# Designing a minibinder against a DUF6287 protein

A tryptophan lies on a strand of the DUF6287 domain-containing protein from Latilactobacillus sakei, beside loops bearing serine, asparagine and small hydrophobic residues. This protein is our target, and a 66-residue minibinder meets the site with two helices.

Target sequence: MNFTQIQAGDYSNIAGQWQLSSRQAKGREMTIDNAKPLAITNNQLTSDSITLSKAGLKDNVGLHPVNFKTVNGSLAVLLADSVATNWSVTFYPIGTSTEYVLEAGSTTNSKNVIVIWTSNMSLTDVYVQS

Starting binder sequence: MRKSNLTRSQALRLLKRDLKEFINVLKIIEKKGGKMDKYLEDAFYSHKENFLDALKDYIEEVKKNQ

Predicted complex (target, then binder):
């Protein structure tokens, strides 16, 4: 992963289809059967619910400005405006720990991970690079 | 998927997050003078449920270690 590129809205280093590995809502595991992948192009990251780009994060309410924060080797994308339903997108390179920990602590993997969280239903989706 | 319970420390971290988000919704309601449209009302109850569920999870983890 290249955090400088990601912060500039250039996703070419991480482009592709990422598979949903885990979904949790309100502290409960959810089925992921038939889940759509996370689609990343060179300039856009798109899930069922949001689009992230250089312009910010777009959800069903509109386009939100974002801030970036590096935490323990991960890059977090956070909404910069005041909204009732919050979102974050966090990029975890191979070998980073645990901020996305939903259930069991560190899920150290041989692959890159992206976590999308929303405060609505406290939904956490964990995507693994294919 | 995974059925294992969180550790007490992990449950506390998640509780703090859901509490922070619930407080954020309350601040928005107060900024609007206590008025809630349908969208904000739905957000209020969803965030309340998240907090209460996270609190129950934390209390259960505390009890397991007694």
């Amino acid at each position: 992963m290249n955090f400088t590129q990601i912060q500039a809205g250039d996703y070419s280093n991480i482009a592709g289809q990422w598979q949903l590995s885990s979904r949790q809502a309100k502290g409960r595991e959810m089925t992921i059967d038939n889940a759509k992948p996370l689609a990343i192009t060179n300039n856009q990251l798109t899930s069922d619910s949001i689009t992230l780009s250089k312009a910010g994060l777009k959800d069903n309410v509109g386009l939100h400005p974002v801030n970036f924060k590096t935490v323990n080797g991960s890059l977090a994308v956070l909404l910069a405006d005041s909204v009732a339903t919050n979102w974050s997108v966090t990029f975890y390179p191979i070998g980073t720990s645990t901020e996305y920990v939903l259930e069991a602590g560190s899920t150290t993997n041989s692959k890159n991970v992206i976590v999308i969280w929303t405060s609505n239903m406290s939904l956490t989706d964990v995507y693994v690079q294919s | 998927m995974r059925k294992s319970n969180l550790t007490r420390s992990q449950a506390l971290r998640l509780l703090k997050r859901d509490l922070k988000e619930f407080i954020n919704v309350l601040k928005i309601i107060e900024k609007k003078g206590g008025k809630m449209d349908k969208y904000l009302e739905d957000a209020f109850y969803s965030h309340k449920e998240n907090f209460l569920d996270a609190l129950k999870d934390y209390i259960e983890e505390v009890k397991k270690n007694q």

Every complex here is a computer model, and every outcome is a prediction rather than a measurement. Each candidate makes one replacement in the incumbent, the best design so far, and is compared with it.

## 1. Position 21

Problem: Is the candidate with E to R at position 21 predicted to be a better binder than the incumbent?

Solution: No, it is predicted to be far poorer. On the binder's first helix, E21 hydrogen bonds to the target's N86 and rests against W117 and S119. With arginine, the model finds no reliable placement for the binder. A longer, positive side chain probably cannot fit where glutamate accepts a hydrogen bond.

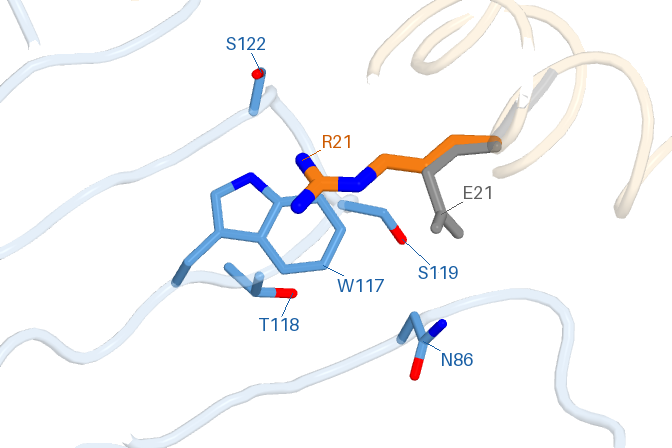
E to R at position 21, laid onto the earlier pose near N86, W117 and S119, with the old side chain gray, the new one orange and target residues blue. These views use one predicted model apiece and draw its polar contacts as dashes; a bond that most other predictions lack is treated as absent in the text.

## 2. Position 39

Problem: How does Y to E at position 39 fare against the incumbent in the model?

Solution: It fares about equally. The binder's Y39, on the second helix, lies against the target's V61 and A84 and hydrogen bonds to T85. Glutamate only grazes N60 and V61, so the tyrosine's contacts appear dispensable.

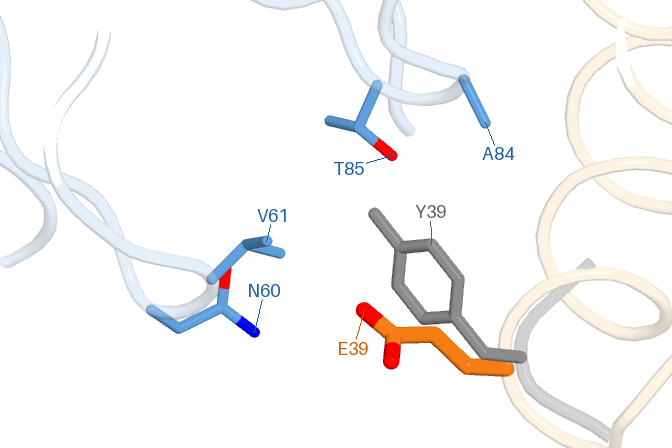
Y to E at position 39, with target N60, V61, A84 and T85.

## 3. Position 13

Problem: For predicted binding, is R to F at position 13 an upgrade or a downgrade?

Solution: Neither; it is a sideways move. R13, on the binder's first helix, just brushes the target's E99 and V101, and phenylalanine brushes only E99. The ring finds no hydrophobic surface to settle against.

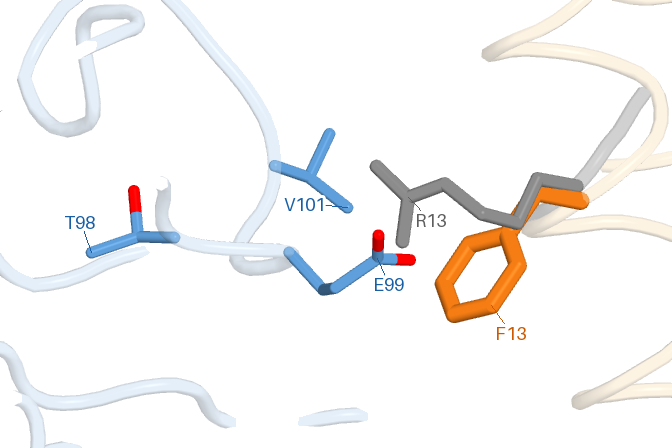
R to F at position 13, with target T98, E99 and V101.

## 4. Position 17

Problem: Does the modelled candidate with R to E at position 17 hold the target more tightly?

Solution: Seemingly not; its grip stays similar. Both side chains extend from the first helix to lie against the target's W117. Elsewhere, binder L6 gains contact with target G27, and binder R13 forms a salt bridge with target E99. Tolerance of a reversed charge suggests that packing on the tryptophan matters more than charge here.

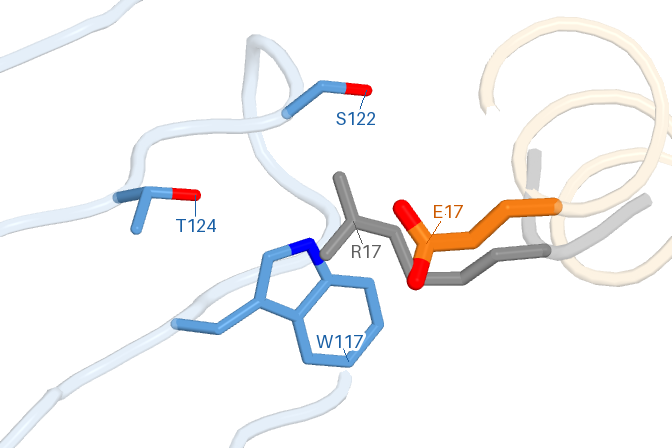
R to E at position 17, with target W117, S122 and T124.

## 5. Position 10

Problem: Does Q to M at position 10 weaken or strengthen the predicted association?

Solution: It does neither. Q10, on the binder's first helix, skims the target's V101, E103 and A104, while methionine makes no lasting contact. Binder R13 again pairs with target E99, without a net benefit. Added hydrophobicity probably achieves little when it has no partner.

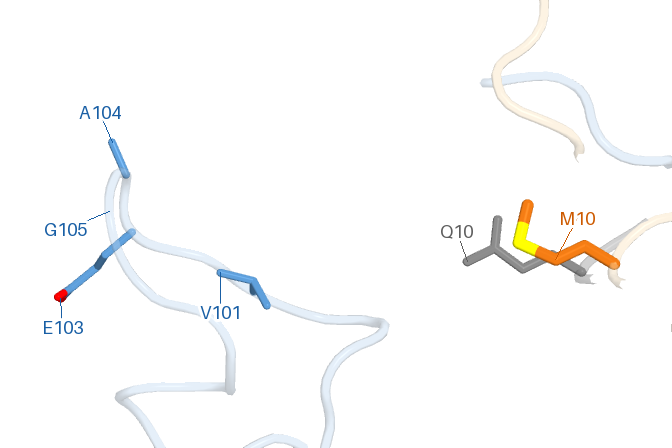
Q to M at position 10, with target V101, E103 and A104.

## 6. Position 21

Problem: Is the candidate with E to V at position 21 expected to be a stronger binder?

Solution: No, it is expected to be weaker. Valine still touches the target's S119 but gives up glutamate's hydrogen bond to N86 and its contact with W117. The salt bridge from binder E49 to target K26 also disappears. A short, nonpolar side chain seems to lack both the reach and the hydrogen bonding this spot calls for.

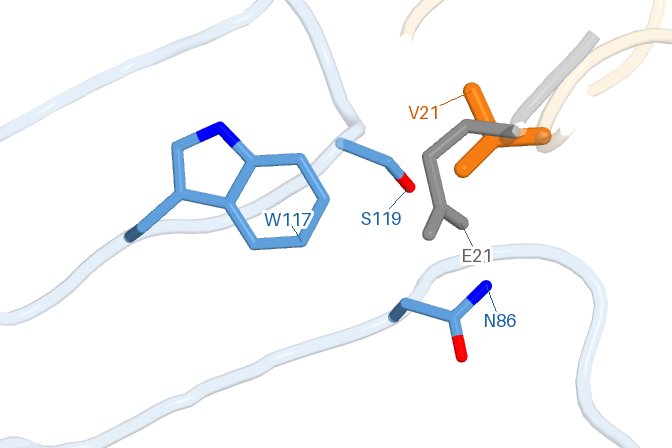
E to V at position 21, with target N86, W117 and S119.

## 7. Position 40

Problem: Does the model make L to I at position 40 a better binder than the incumbent?

Solution: Yes, it is the better predicted binder and becomes the incumbent. Both side chains, on the second helix, only graze the target's A84, and binder N24 loses its hydrogen bond to the backbone of target V83. These contacts do not explain the gain. Isoleucine branches closer to the backbone and might subtly alter how the helices sit.

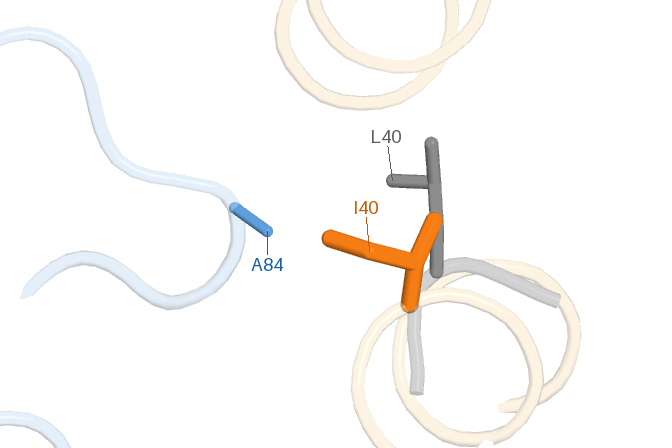
L to I at position 40, with target A84.

## 8. Position 47

Problem: How is H to Y at position 47 predicted to fare against the incumbent?

Solution: It fares much worse. From the binder's second helix, H47 hydrogen bonds to the target's A84 backbone and to S119, against which it also packs. The tyrosine candidate has no dependable modelled pose. Histidine's compact ring can both donate and accept hydrogen bonds, and the larger tyrosine probably cannot bridge these loops in the same space.

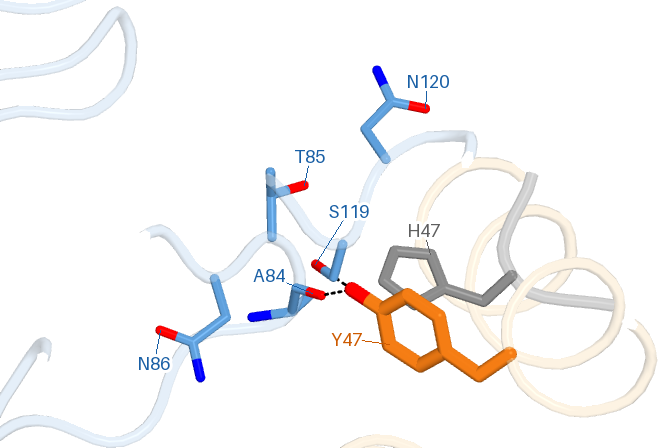
H to Y at position 47, with target A84, T85, N86, S119 and N120.

## 9. Position 3

Problem: Is K to R at position 3 a computed upgrade or downgrade?

Solution: Neither; it is level with the incumbent. In the binder's opening loop, K3 touches the target's Q24 and E29, forms a salt bridge with E29 and shares a backbone hydrogen bond with G27. Arginine instead hydrogen bonds to the K26 backbone and rests on G27. This end of the binder seems able to trade one arrangement for another.

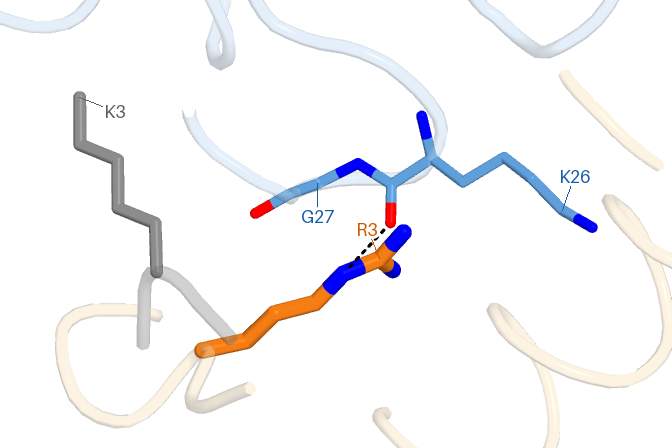
K to R at position 3, with the old binder laid onto the new pose beside target K26 and G27.

## 10. Position 39

Problem: Is the candidate with Y to A at position 39 predicted to hold on more tightly?

Solution: Seemingly not; its grip is much the same. Alanine gives up tyrosine's packing on the target's V61 and its hydrogen bond to T85, making no persistent contact of its own. Binder A43 now meets target A84, which may partly compensate.

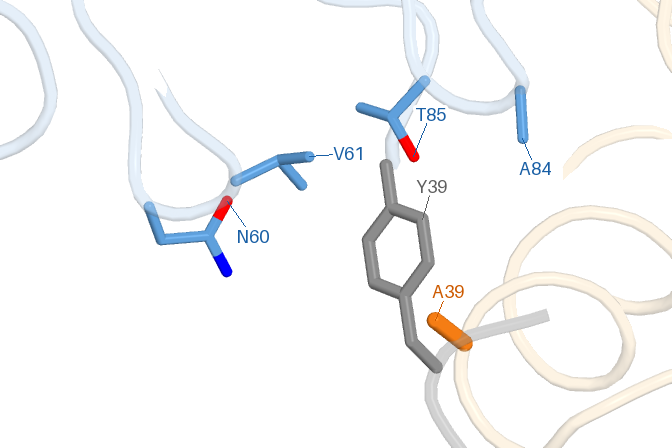
Y to A at position 39, with target N60, V61, A84 and T85.

## 11. Position 21

Problem: With I40 now in the binder, does E to R at position 21 weaken or strengthen the modelled association?

Solution: It weakens it greatly. The incumbent's E21 hydrogen bonds to the target's N86 and nestles against N86, W117 and S119. Arginine again leaves the pose uncertain, suggesting the same mismatch of size or charge in both backgrounds.

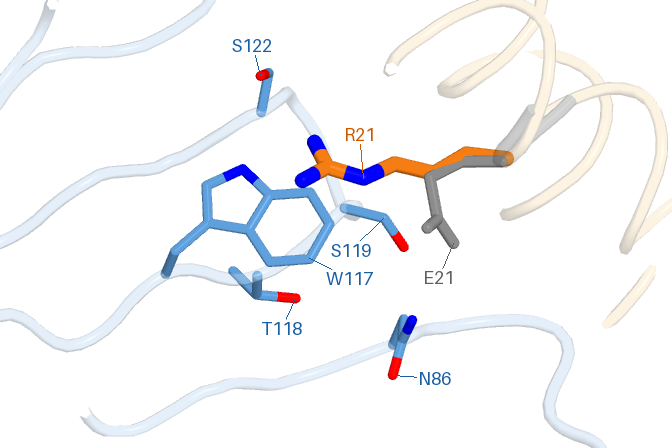
E to R at position 21, laid onto the earlier pose near target N86, W117 and S119.

## 12. Position 17

Problem: Does R to A at position 17 give a stronger predicted binder?

Solution: No, a weaker one. The incumbent's R17 packs on the target's W117, hydrogen bonds to S122 and forms a salt bridge with E103; alanine keeps none of these. Binder Y39 and S46 also lose hydrogen bonds to target T85 and the M121 backbone. New salt bridges from binder D53 and D57 to target K26 and R28 do not make up the difference. Since glutamate was tolerated earlier, lost reach toward W117 is a likelier cause than lost charge.

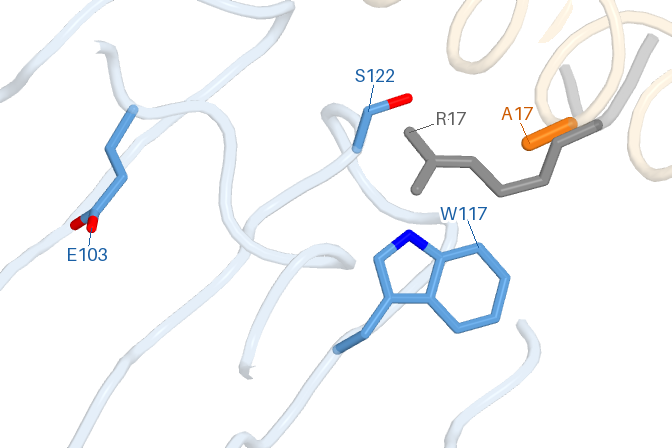
R to A at position 17, with target E103, W117 and S122.

## 13. Position 46

Problem: Is the candidate with S to D at position 46 computed to be a better binder than the incumbent?

Solution: Yes, and it becomes the new incumbent, with I40 retained. On the binder's second helix, S46 hydrogen bonds to the target's N120 and the M121 backbone. Aspartate keeps the backbone bond and packs against N120 instead. A charged carboxylate may be a better partner for that backbone than a hydroxyl is.

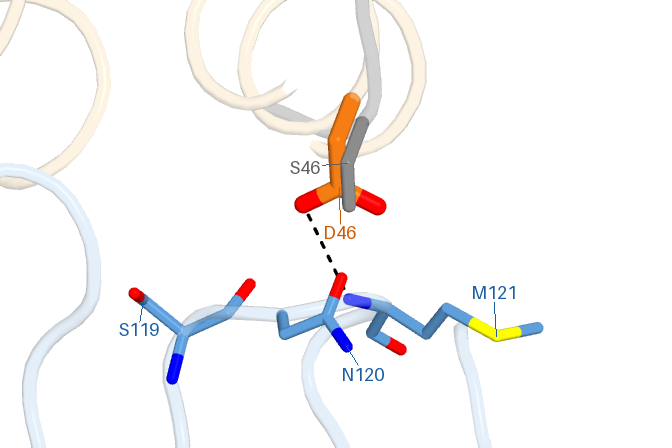
S to D at position 46, with target S119, N120 and M121.

## 14. Position 46

Problem: How does D to N at position 46 fare against the incumbent in the predictions?

Solution: It fares worse. Asparagine keeps aspartate's contacts and adds a hydrogen bond to the target's N120 and packing on M121. Elsewhere, binder R13 meets target Y100, while binder Y39 loses its bond to the target's T85 backbone. Aspartate and asparagine have nearly the same shape, so the negative charge probably matters more than the added contacts.

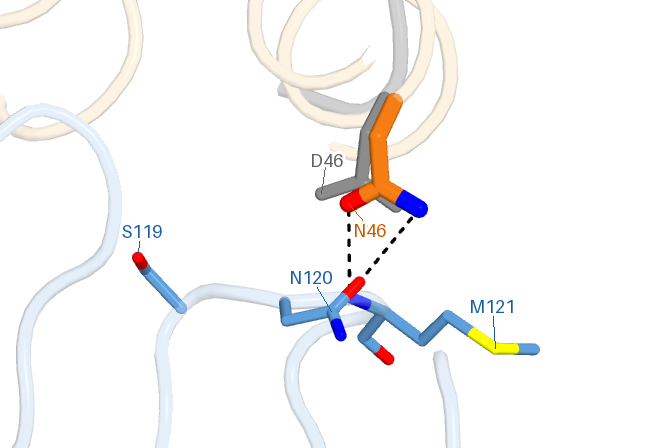
D to N at position 46, with target S119, N120 and M121.

## 15. Position 39

Problem: With I40 and D46 in the binder, is Y to E at position 39 a predicted upgrade or downgrade?

Solution: Neither; another sideways move. Tyrosine here lies across the target's V61, A84 and T85 and hydrogen bonds to the T85 backbone. Glutamate merely skims V61, so even this broader contact seems to add little.

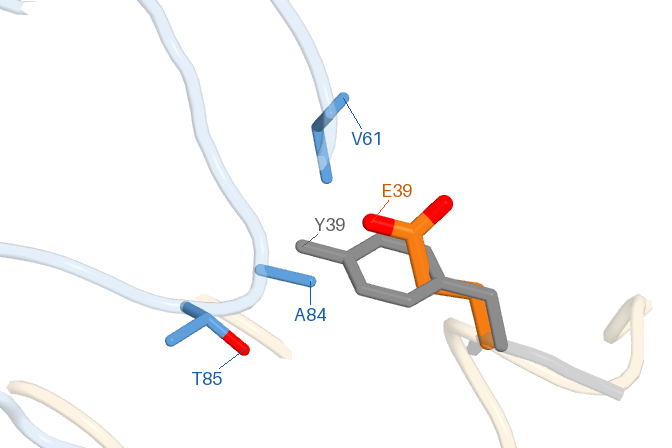
Y to E at position 39, with target V61, A84 and T85.

## 16. Position 63

Problem: Does K to I at position 63 tighten the binder's modelled hold?

Solution: Seemingly not; the hold stays similar. Near the end of the second helix, neither side chain has a lasting contact with the target, which probably explains the tolerance. Binder K3 comes near the like-charged target R28, and binder L14 loses contact with target L102, with no evident cost.

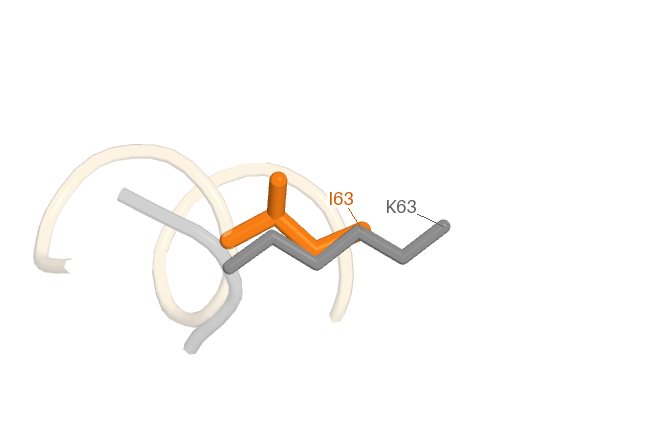
K to I at position 63, with no target residue close enough to be drawn.

## 17. Position 17

Problem: Is R to W at position 17 expected to weaken or strengthen the association?

Solution: It weakens it sharply. Arginine rests on the target's W117 and hydrogen bonds to S122. Tryptophan packs on Y100 and W117 but drops that bond, while binder D57 gains a salt bridge with target R28. The contacts alone do not account for so large a fall. A bulky, rigid ring may fit poorly where flexible arginine and glutamate are accommodated.

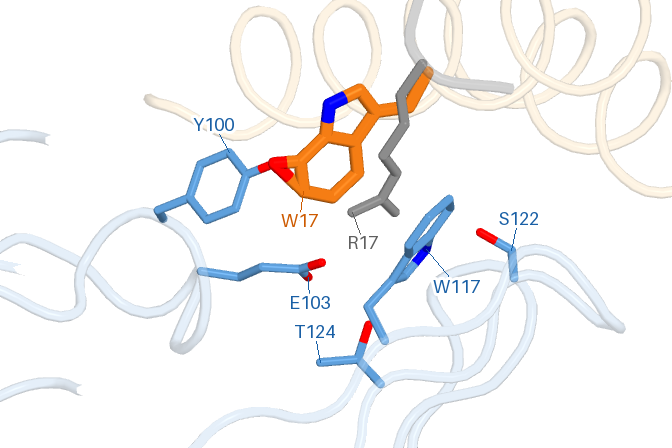
R to W at position 17, with target Y100, E103, W117 and S122.

## 18. Position 39

Problem: Is the candidate with Y to Q at position 39 a stronger binder in the model?

Solution: No, it is predicted to bind about as well. Glutamine only brushes the target's V61, giving up tyrosine's packing on V61, A84 and T85 and its bond to the T85 backbone. As with glutamate and alanine, the interface appears not to need the ring.

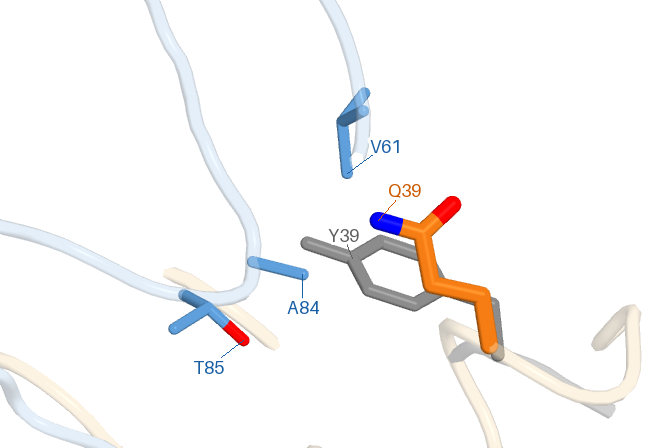
Y to Q at position 39, with target V61, A84 and T85.

## What this target wants

The best design carries L to I at position 40 and S to D at position 46. It is predicted to bind far better than the starting design, and its modelled interface is confident.

Final binder sequence: MRKSNLTRSQALRLLKRDLKEFINVLKIIEKKGGKMDKYIEDAFYDHKENFLDALKDYIEEVKKNQ

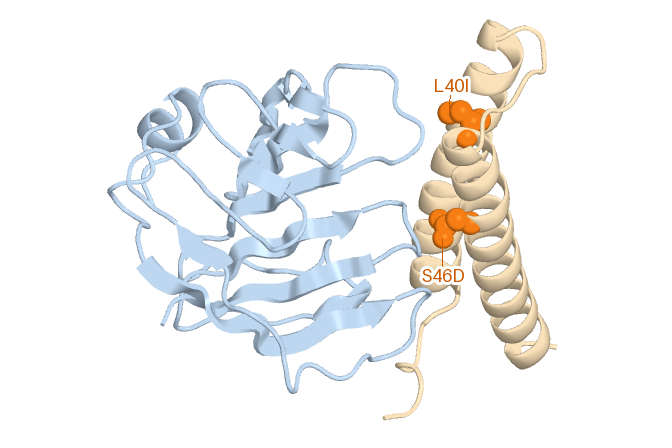
The whole final complex, with the target pale blue, the binder pale orange and the side chains that differ from the start as orange spheres.

The predictions favor a closely fitted polar core around the target's N86, W117 and S119 to M121. On the binder, they favor glutamate at 21 to reach N86, histidine at 47 to bridge A84 and S119, and aspartate at 46 against the M121 backbone. Position 17 appears to need a long, flexible side chain on W117, of either charge. Isoleucine is preferred to leucine at 40, for reasons the contacts leave open.

Around this core, binder V25 and I28 cover the target's hydrophobic V83 and A84 patch, and binder D18, E49 and N50 make polar contacts with target S122, K26 and S119, respectively. These positions are not varied, so their importance is untested. Binder positions 3, 10, 13, 39 and 63 tolerate the replacements tried without predicted gain.

The predictions argue against arginine or valine at 21, tyrosine at 47, alanine or tryptophan at 17, and neutral serine or asparagine in place of aspartate at 46.